Scientist: The target is a GSKIP_dom domain-containing protein from Ascarididae.

Target sequence: MASLSLVEEEAMATVNELPFAVDSIAISDALPRTDELIYINITTCEQKSYCLELTAHGWRVVSTRHDHLDEQPENKELSGRYFETAYQFLDVVSPAYRQRFGNKLIAELYKLSNDKEHSPPSERL

Starting nanobody, numbered sequentially: QVQLVETGGGLVQAGGSLRLSCAASGSTSGINYMGWFRQAPGKEREFVATIRLSSGESYYADSVKGRFTISRDNGKNMVYLQMHSLKPEDTAIYYCAAIEVLYPLKIEIKLYWGQGTQVTVSS

This is the structural model for those sequences.
Amino acid sequence: MASLSLVEEEAMATVNELPFAVDSIAISDALPRTDELIYINITTCEQKSYCLELTAHGWRVVSTRHDHLDEQPENKELSGRYFETAYQFLDVVSPAYRQRFGNKLIAELYKLSNDKEHSPPSERL
Amino acid sequence: QVQLVETGGGLVQAGGSLRLSCAASGSTSGINYMGWFRQAPGKEREFVATIRLSSGESYYADSVKGRFTISRDNGKNMVYLQMHSLKPEDTAIYYCAAIEVLYPLKIEIKLYWGQGTQVTVSS
């Protein structure tokens, strides 16, 4: 298997990581794909659909329908914005994502607070 | 290296209030959350509260919801824990933590600790 581009690596990692917090996420099979351009379909837990493009510039909403490129987007604020990560995008649009991420964060923080490698320094004396 | 200094601990009567402060300095790039943990004598350390620095969105342990409020002042690199309706069970050393949540492969967390400040709640 040939090595993956940075865009491909980010797309695949994101699709593997986010199912805990969305209804569905997948790379589009219907839209063009290159080493530098990948489209990702997301359905949030609120049942809202998005298609995003991923390039070296980041993540950008290109439609509120899967597998679509809107020429006249309904929400120009979203379609005109580049997100650095899919997490940043979901943080803006999905209250359910924010809650599920927070729960996961709290669970991980409980684990780490009792891990000897992550223990605080000596107590105040 | 990030450095954290807690202040504001002390002795307070049950039902009282106290405000903890945490100043962050040094290499703060990559730090995207800050929070508070506590450890009572003979017990495991427990999570208290955390705040996302970019948005102010906050998360709390169930035991402190409605009584404690975490807040931030990014201009001063400060995080605060406002504590109300304090109970003897809140007696602990309170530790500030700076938190780096790493993406994209999975949620990975790096923690950086302060030295702690004692809070004692008398009945």

All structures and binding outcomes here are computed by a model rather than measured.

What happens with R52Y, E57D, P104G and K106P?

Colleague: In CDR2, R52 and E57 form salt bridges with target D91 and R98, respectively. In CDR3, P104 grazes target Y87 and K106 grazes target E17. The candidate ranks about level, so the starting design stays. Y52 hydrogen-bonds to D91 and D57 keeps its bridge, perhaps preserving enough to offset lost CDR3 contacts.

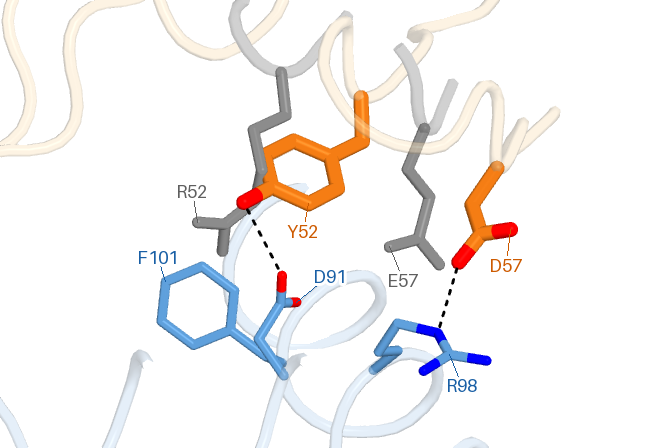
R52Y and E57D near target D91, R98 and F101, with old side chains gray, new ones orange and target residues blue. Throughout, dashed lines are the polar contacts of just the one model drawn; the text follows the consensus of the predictions, so the two can differ.

Scientist: What about S55F, Y59F and K110E?

Colleague: Y59 in CDR2 lies against target G102 and I106, while S55 and K110 have no lasting partners. Computed binding goes up, making this the working design. F55 reaches target D91, V92 and R98, F59 adds Q99, and E110 stays clear. Added aromatic packing may help, though the edits share the credit.

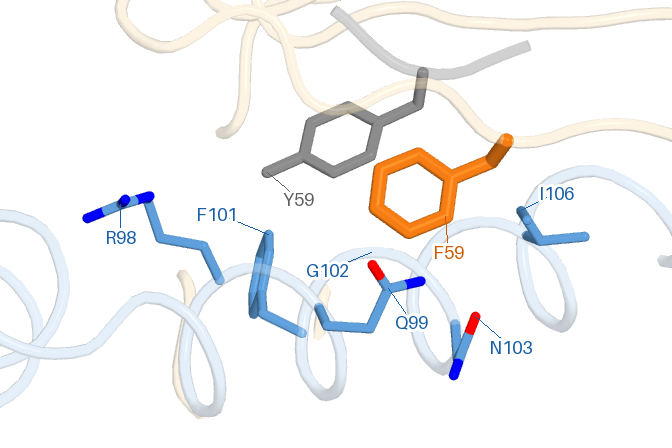
Y59F beside target Q99, G102 and I106.

Scientist: How does E57G fare?

Colleague: E57 both rests against target R98 and pairs with its charge. The edit is predicted to be damaging and is dropped. Glycine loses both interactions, suggesting that an acid here is useful.

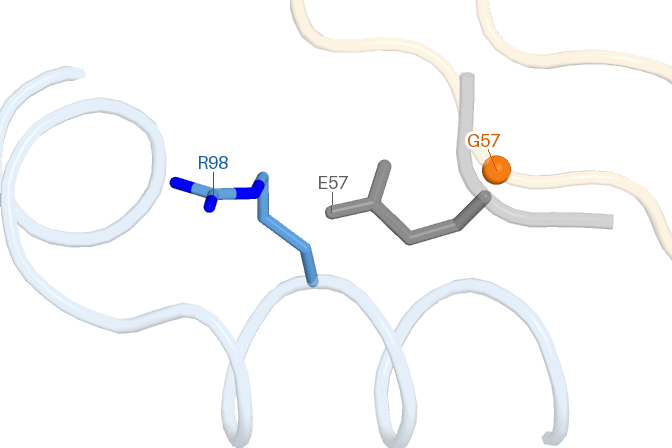
E57G beside target R98.

Scientist: And F55H?

Colleague: F55 covers target D91, V92 and R98. Histidine is predicted to be tolerated, without replacing the working design. It touches only R98, so the D91 and V92 contacts appear dispensable.

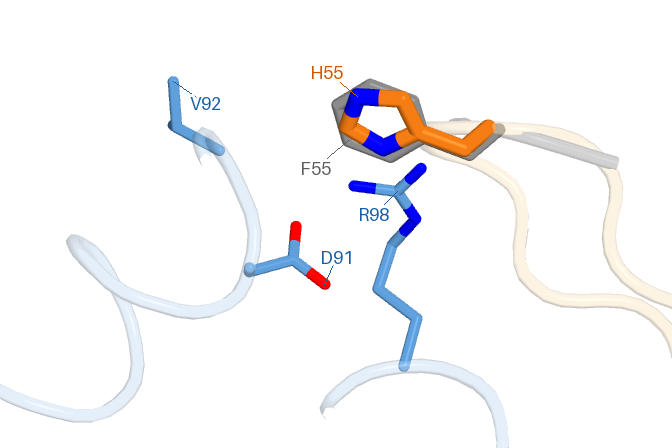
F55H near target D91, V92 and R98.

Scientist: Suppose we combine Y33A, R52S, F55G and I99Q.

Colleague: Y33 in CDR1 meets target F101 and L105, and I99 in CDR3 meets target L109. R52 bridges to D91, which F55 also touches. The candidate scores far below the working design and is discarded. The model cannot place it reliably. Removing so much nonpolar surface along with a salt bridge may explain this, but no edit can be singled out.

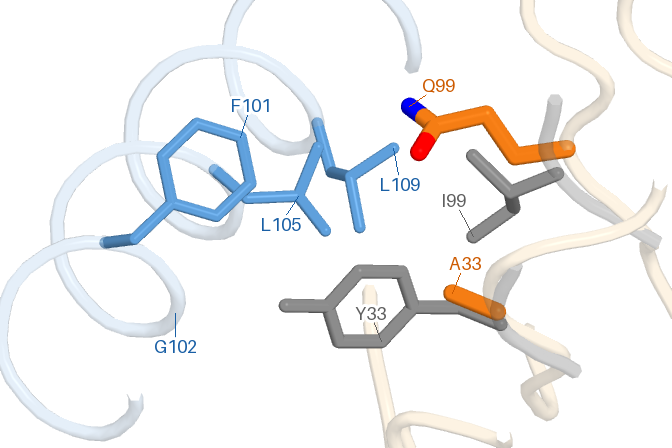
I99Q and Y33A laid onto the earlier design's pose, near target F101, L105 and L109.

Scientist: What does F59Q do?

Colleague: F59 spans target Q99, G102 and I106. Computed binding goes down, so phenylalanine stays. Glutamine keeps only I106. Glycine leaves an open patch on a helix, which a flat ring probably covers better than a flexible polar chain.

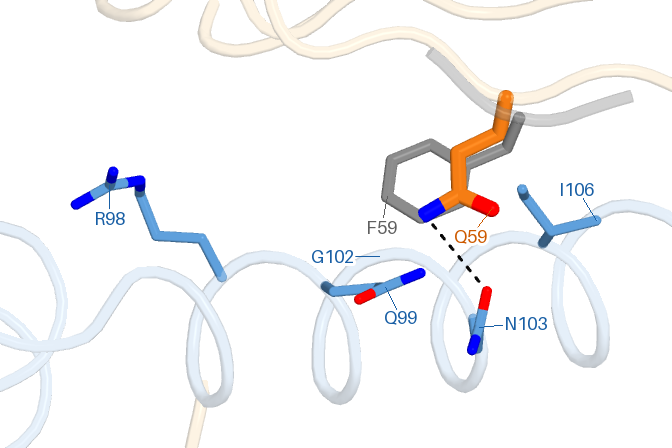
F59Q beside target Q99, G102 and I106.

Scientist: How about P104N, L105F and I107S in CDR3?

Colleague: Binder P104 touches target Y87, binder L105 touches E17 and Y87, and binder I107 touches target F101, K104, L105 and E108. Computed binding is essentially unchanged, as is the working design. The nanobody settles differently, with N104 making only glancing contact and S107 disengaged. Binder F105 takes over I107's former patch, so one hydrophobic side chain seems to substitute for another.

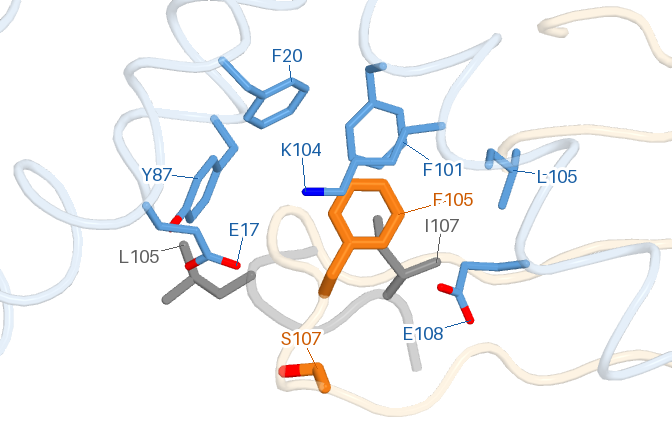
L105F and I107S near target F101, K104, L105 and E108.

Scientist: What if R52F is the only edit?

Colleague: R52 supplies the salt bridge to target D91. The edit is predicted to be advantageous and joins the working design. F52 lies against both D91 and R98. A neutral ring may suit this spot because it can stack along R98 without bringing another positive charge near it. Tyrosine gave no gain earlier, but it came with other edits.

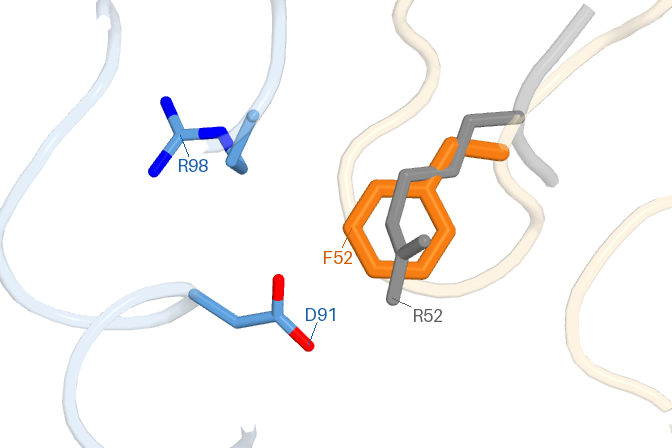
R52F beside target D91 and R98.

Scientist: Where do Y33V, E57S and L105H lead?

Colleague: Y33 contacts target F101 and L105, E57 pairs with R98, and binder L105 now reaches target A13. This candidate ranks far worse and is set aside. V33 loses F101, S57 forms no bridge, and H105 only skims A13 and E17. F52 and F55 also lose R98, so a weakened hold on that arginine plausibly contributes.

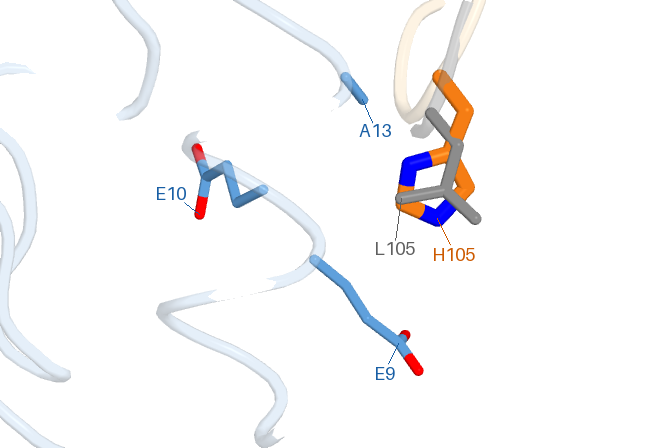
L105H near target E9, E10 and A13.

Scientist: What about I109K?

Colleague: Binder I109, in CDR3, leans on target L105. The edit is computed to be unfavorable and is not kept. Lysine finds no stable partner, and binder V101 loses target F101. A charge probably sits poorly beside this leucine-rich surface.

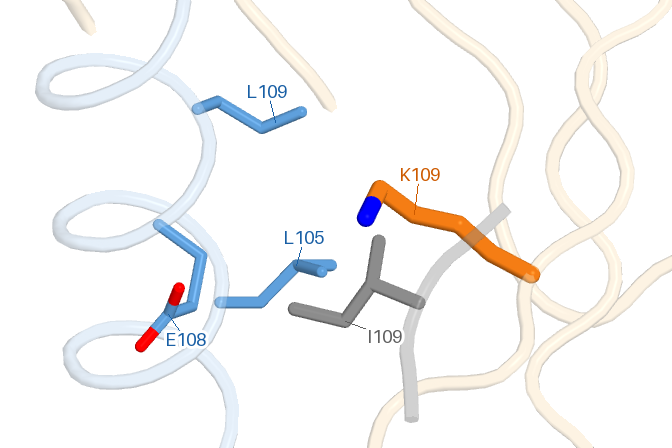
I109K near target L105, E108 and L109.

Scientist: And Y33F, I109V and L111N together?

Colleague: Y33 meets target F101 and L105, I109 shares that leucine, and L111 in CDR3 meets target L109 and L112. Computed binding goes down sharply, so none is kept. F33 and V109 retain their partners, while N111 hardly reaches the leucines. That makes the polar asparagine a suspect, although losing Y33's hydroxyl could matter too.

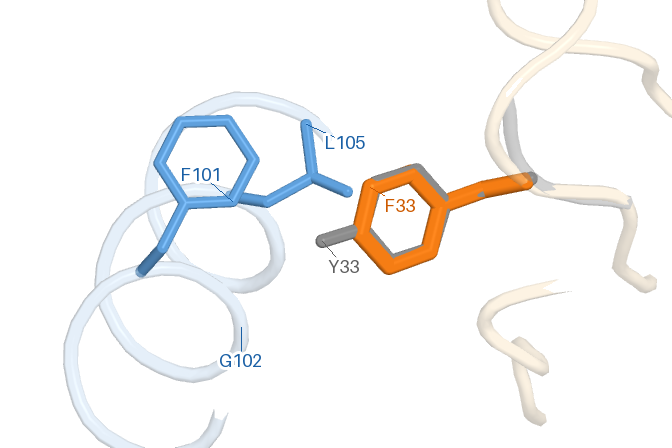
Y33F beside target F101, G102 and L105.

Scientist: How do E57D, K106P, E108F and I109A fare?

Colleague: E57 pairs with target R98, K106 brushes E17, binder E108 has no regular partner, and I109 touches target L105. The candidate scores above the working design and replaces it. D57 keeps the bridge, while P106, F108 and A109 make little or no contact. Binder L105, however, gains target F20, F101 and K104. The edits may reshape CDR3 to seat that leucine better, though none is isolated.

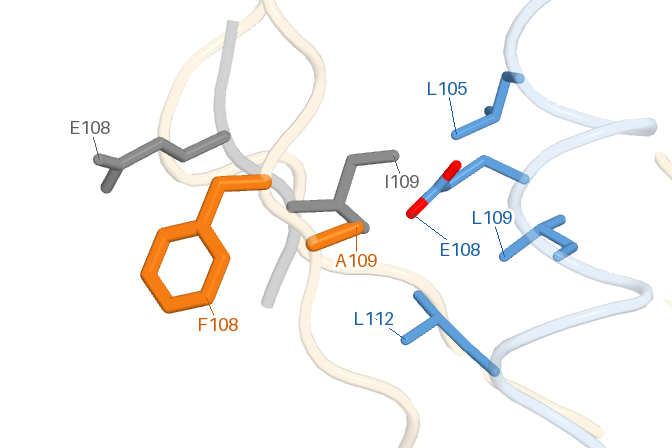
I109A and E108F near target L105, E108, L109 and L112.

Scientist: What happens with Y33F, F59K, A109L and L111F?

Colleague: Y33 touches target F101 and L105, and F59 covers Q99, G102 and I106. A109 grazes target L105 and L112, while L111 meets L109, L112 and S113. The combination is computed to be strongly unfavorable and is dropped. The nanobody repositions, F33 loses F101, and K59 keeps only I106, as glutamine did. Binder L109 and F111 both contact target leucines, but their bulk may contribute to the displacement.

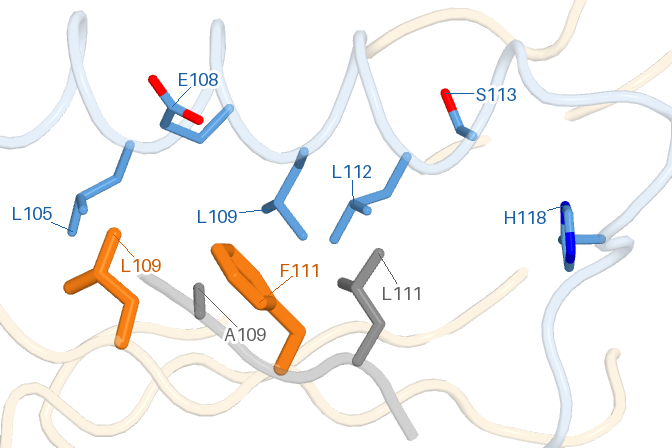
L111F and A109L near target L105, L109 and L112.

Scientist: What of Y33W, D57R, L105Y and L111F?

Colleague: Y33 and L111 have those same partners, and D57 pairs with target R98. Binder L105 nestles among target E17, L18, F20, Y87, F101 and K104. The candidate ranks far worse, leaving the working design in place. No dependable arrangement emerges, so reasons are speculative: R57 could repel R98, and the larger rings could crowd the interface.

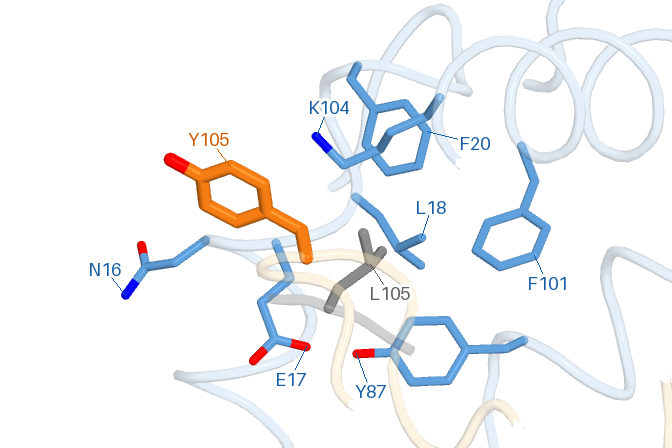
L105Y near target E17, F20, Y87 and F101.

Scientist: And V101A?

Colleague: Binder V101, in CDR3, rests against target L105. Computed binding goes down, so valine stays. Alanine still touches that leucine and adds F101, so its own contacts don't explain the drop. Binder P104 loses target F101 and binder L105 loses E17, hinting that valine supports the loop's shape.

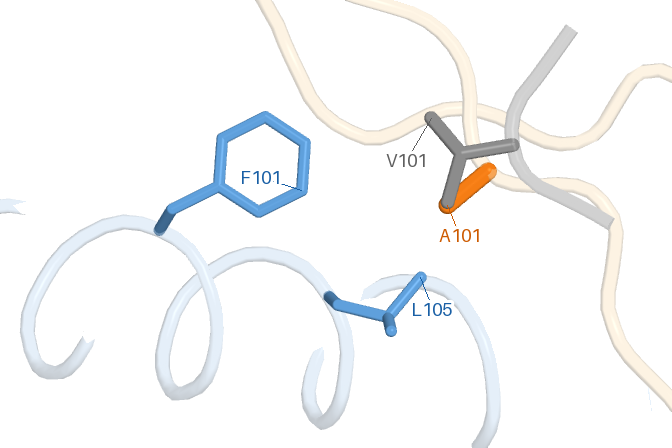
V101A beside target F101 and L105.

Scientist: Which design comes out best overall?

Colleague: The one carrying R52F, S55F, E57D, Y59F, K106P, E108F, I109A and K110E. It ranks far better than the start, with a confidently predicted interface.

Its sequence: QVQLVETGGGLVQAGGSLRLSCAASGSTSGINYMGWFRQAPGKEREFVATIFLSFGDSFYADSVKGRFTISRDNGKNMVYLQMHSLKPEDTAIYYCAAIEVLYPLPIFAELYWGQGTQVTVSS

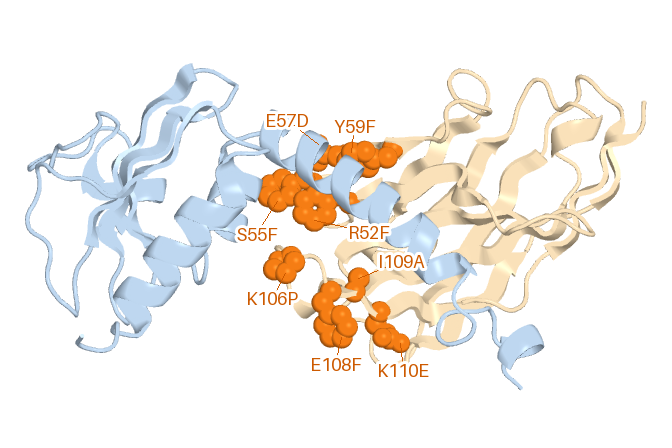
The final complex, with the target pale blue, the binder pale orange and side chains differing from the start as orange spheres.

Scientist: So what does this target want from a binder?

Colleague: The predictions favor nonpolar coverage of its helical face, plus an acid at binder position 57 to pair with target R98. In CDR2, they favor phenylalanine at 52 beside D91 and R98, and at 59 over G102 and I106. Position 55 accepts phenylalanine or histidine.

Binder Y33, I99, V101, I107 and L111 cover target F101, L105, L109 and L112, with framework F37 and F47 alongside. Binder L105 fits near target F20 and Y87. Y33 and L111 look worth keeping: every candidate changing either ranks far worse, though always with other edits present.

The predictions argue against removing the acid at 57, putting a polar chain at 59, shrinking V101, or placing lysine at binder position 109, where alanine is accommodated.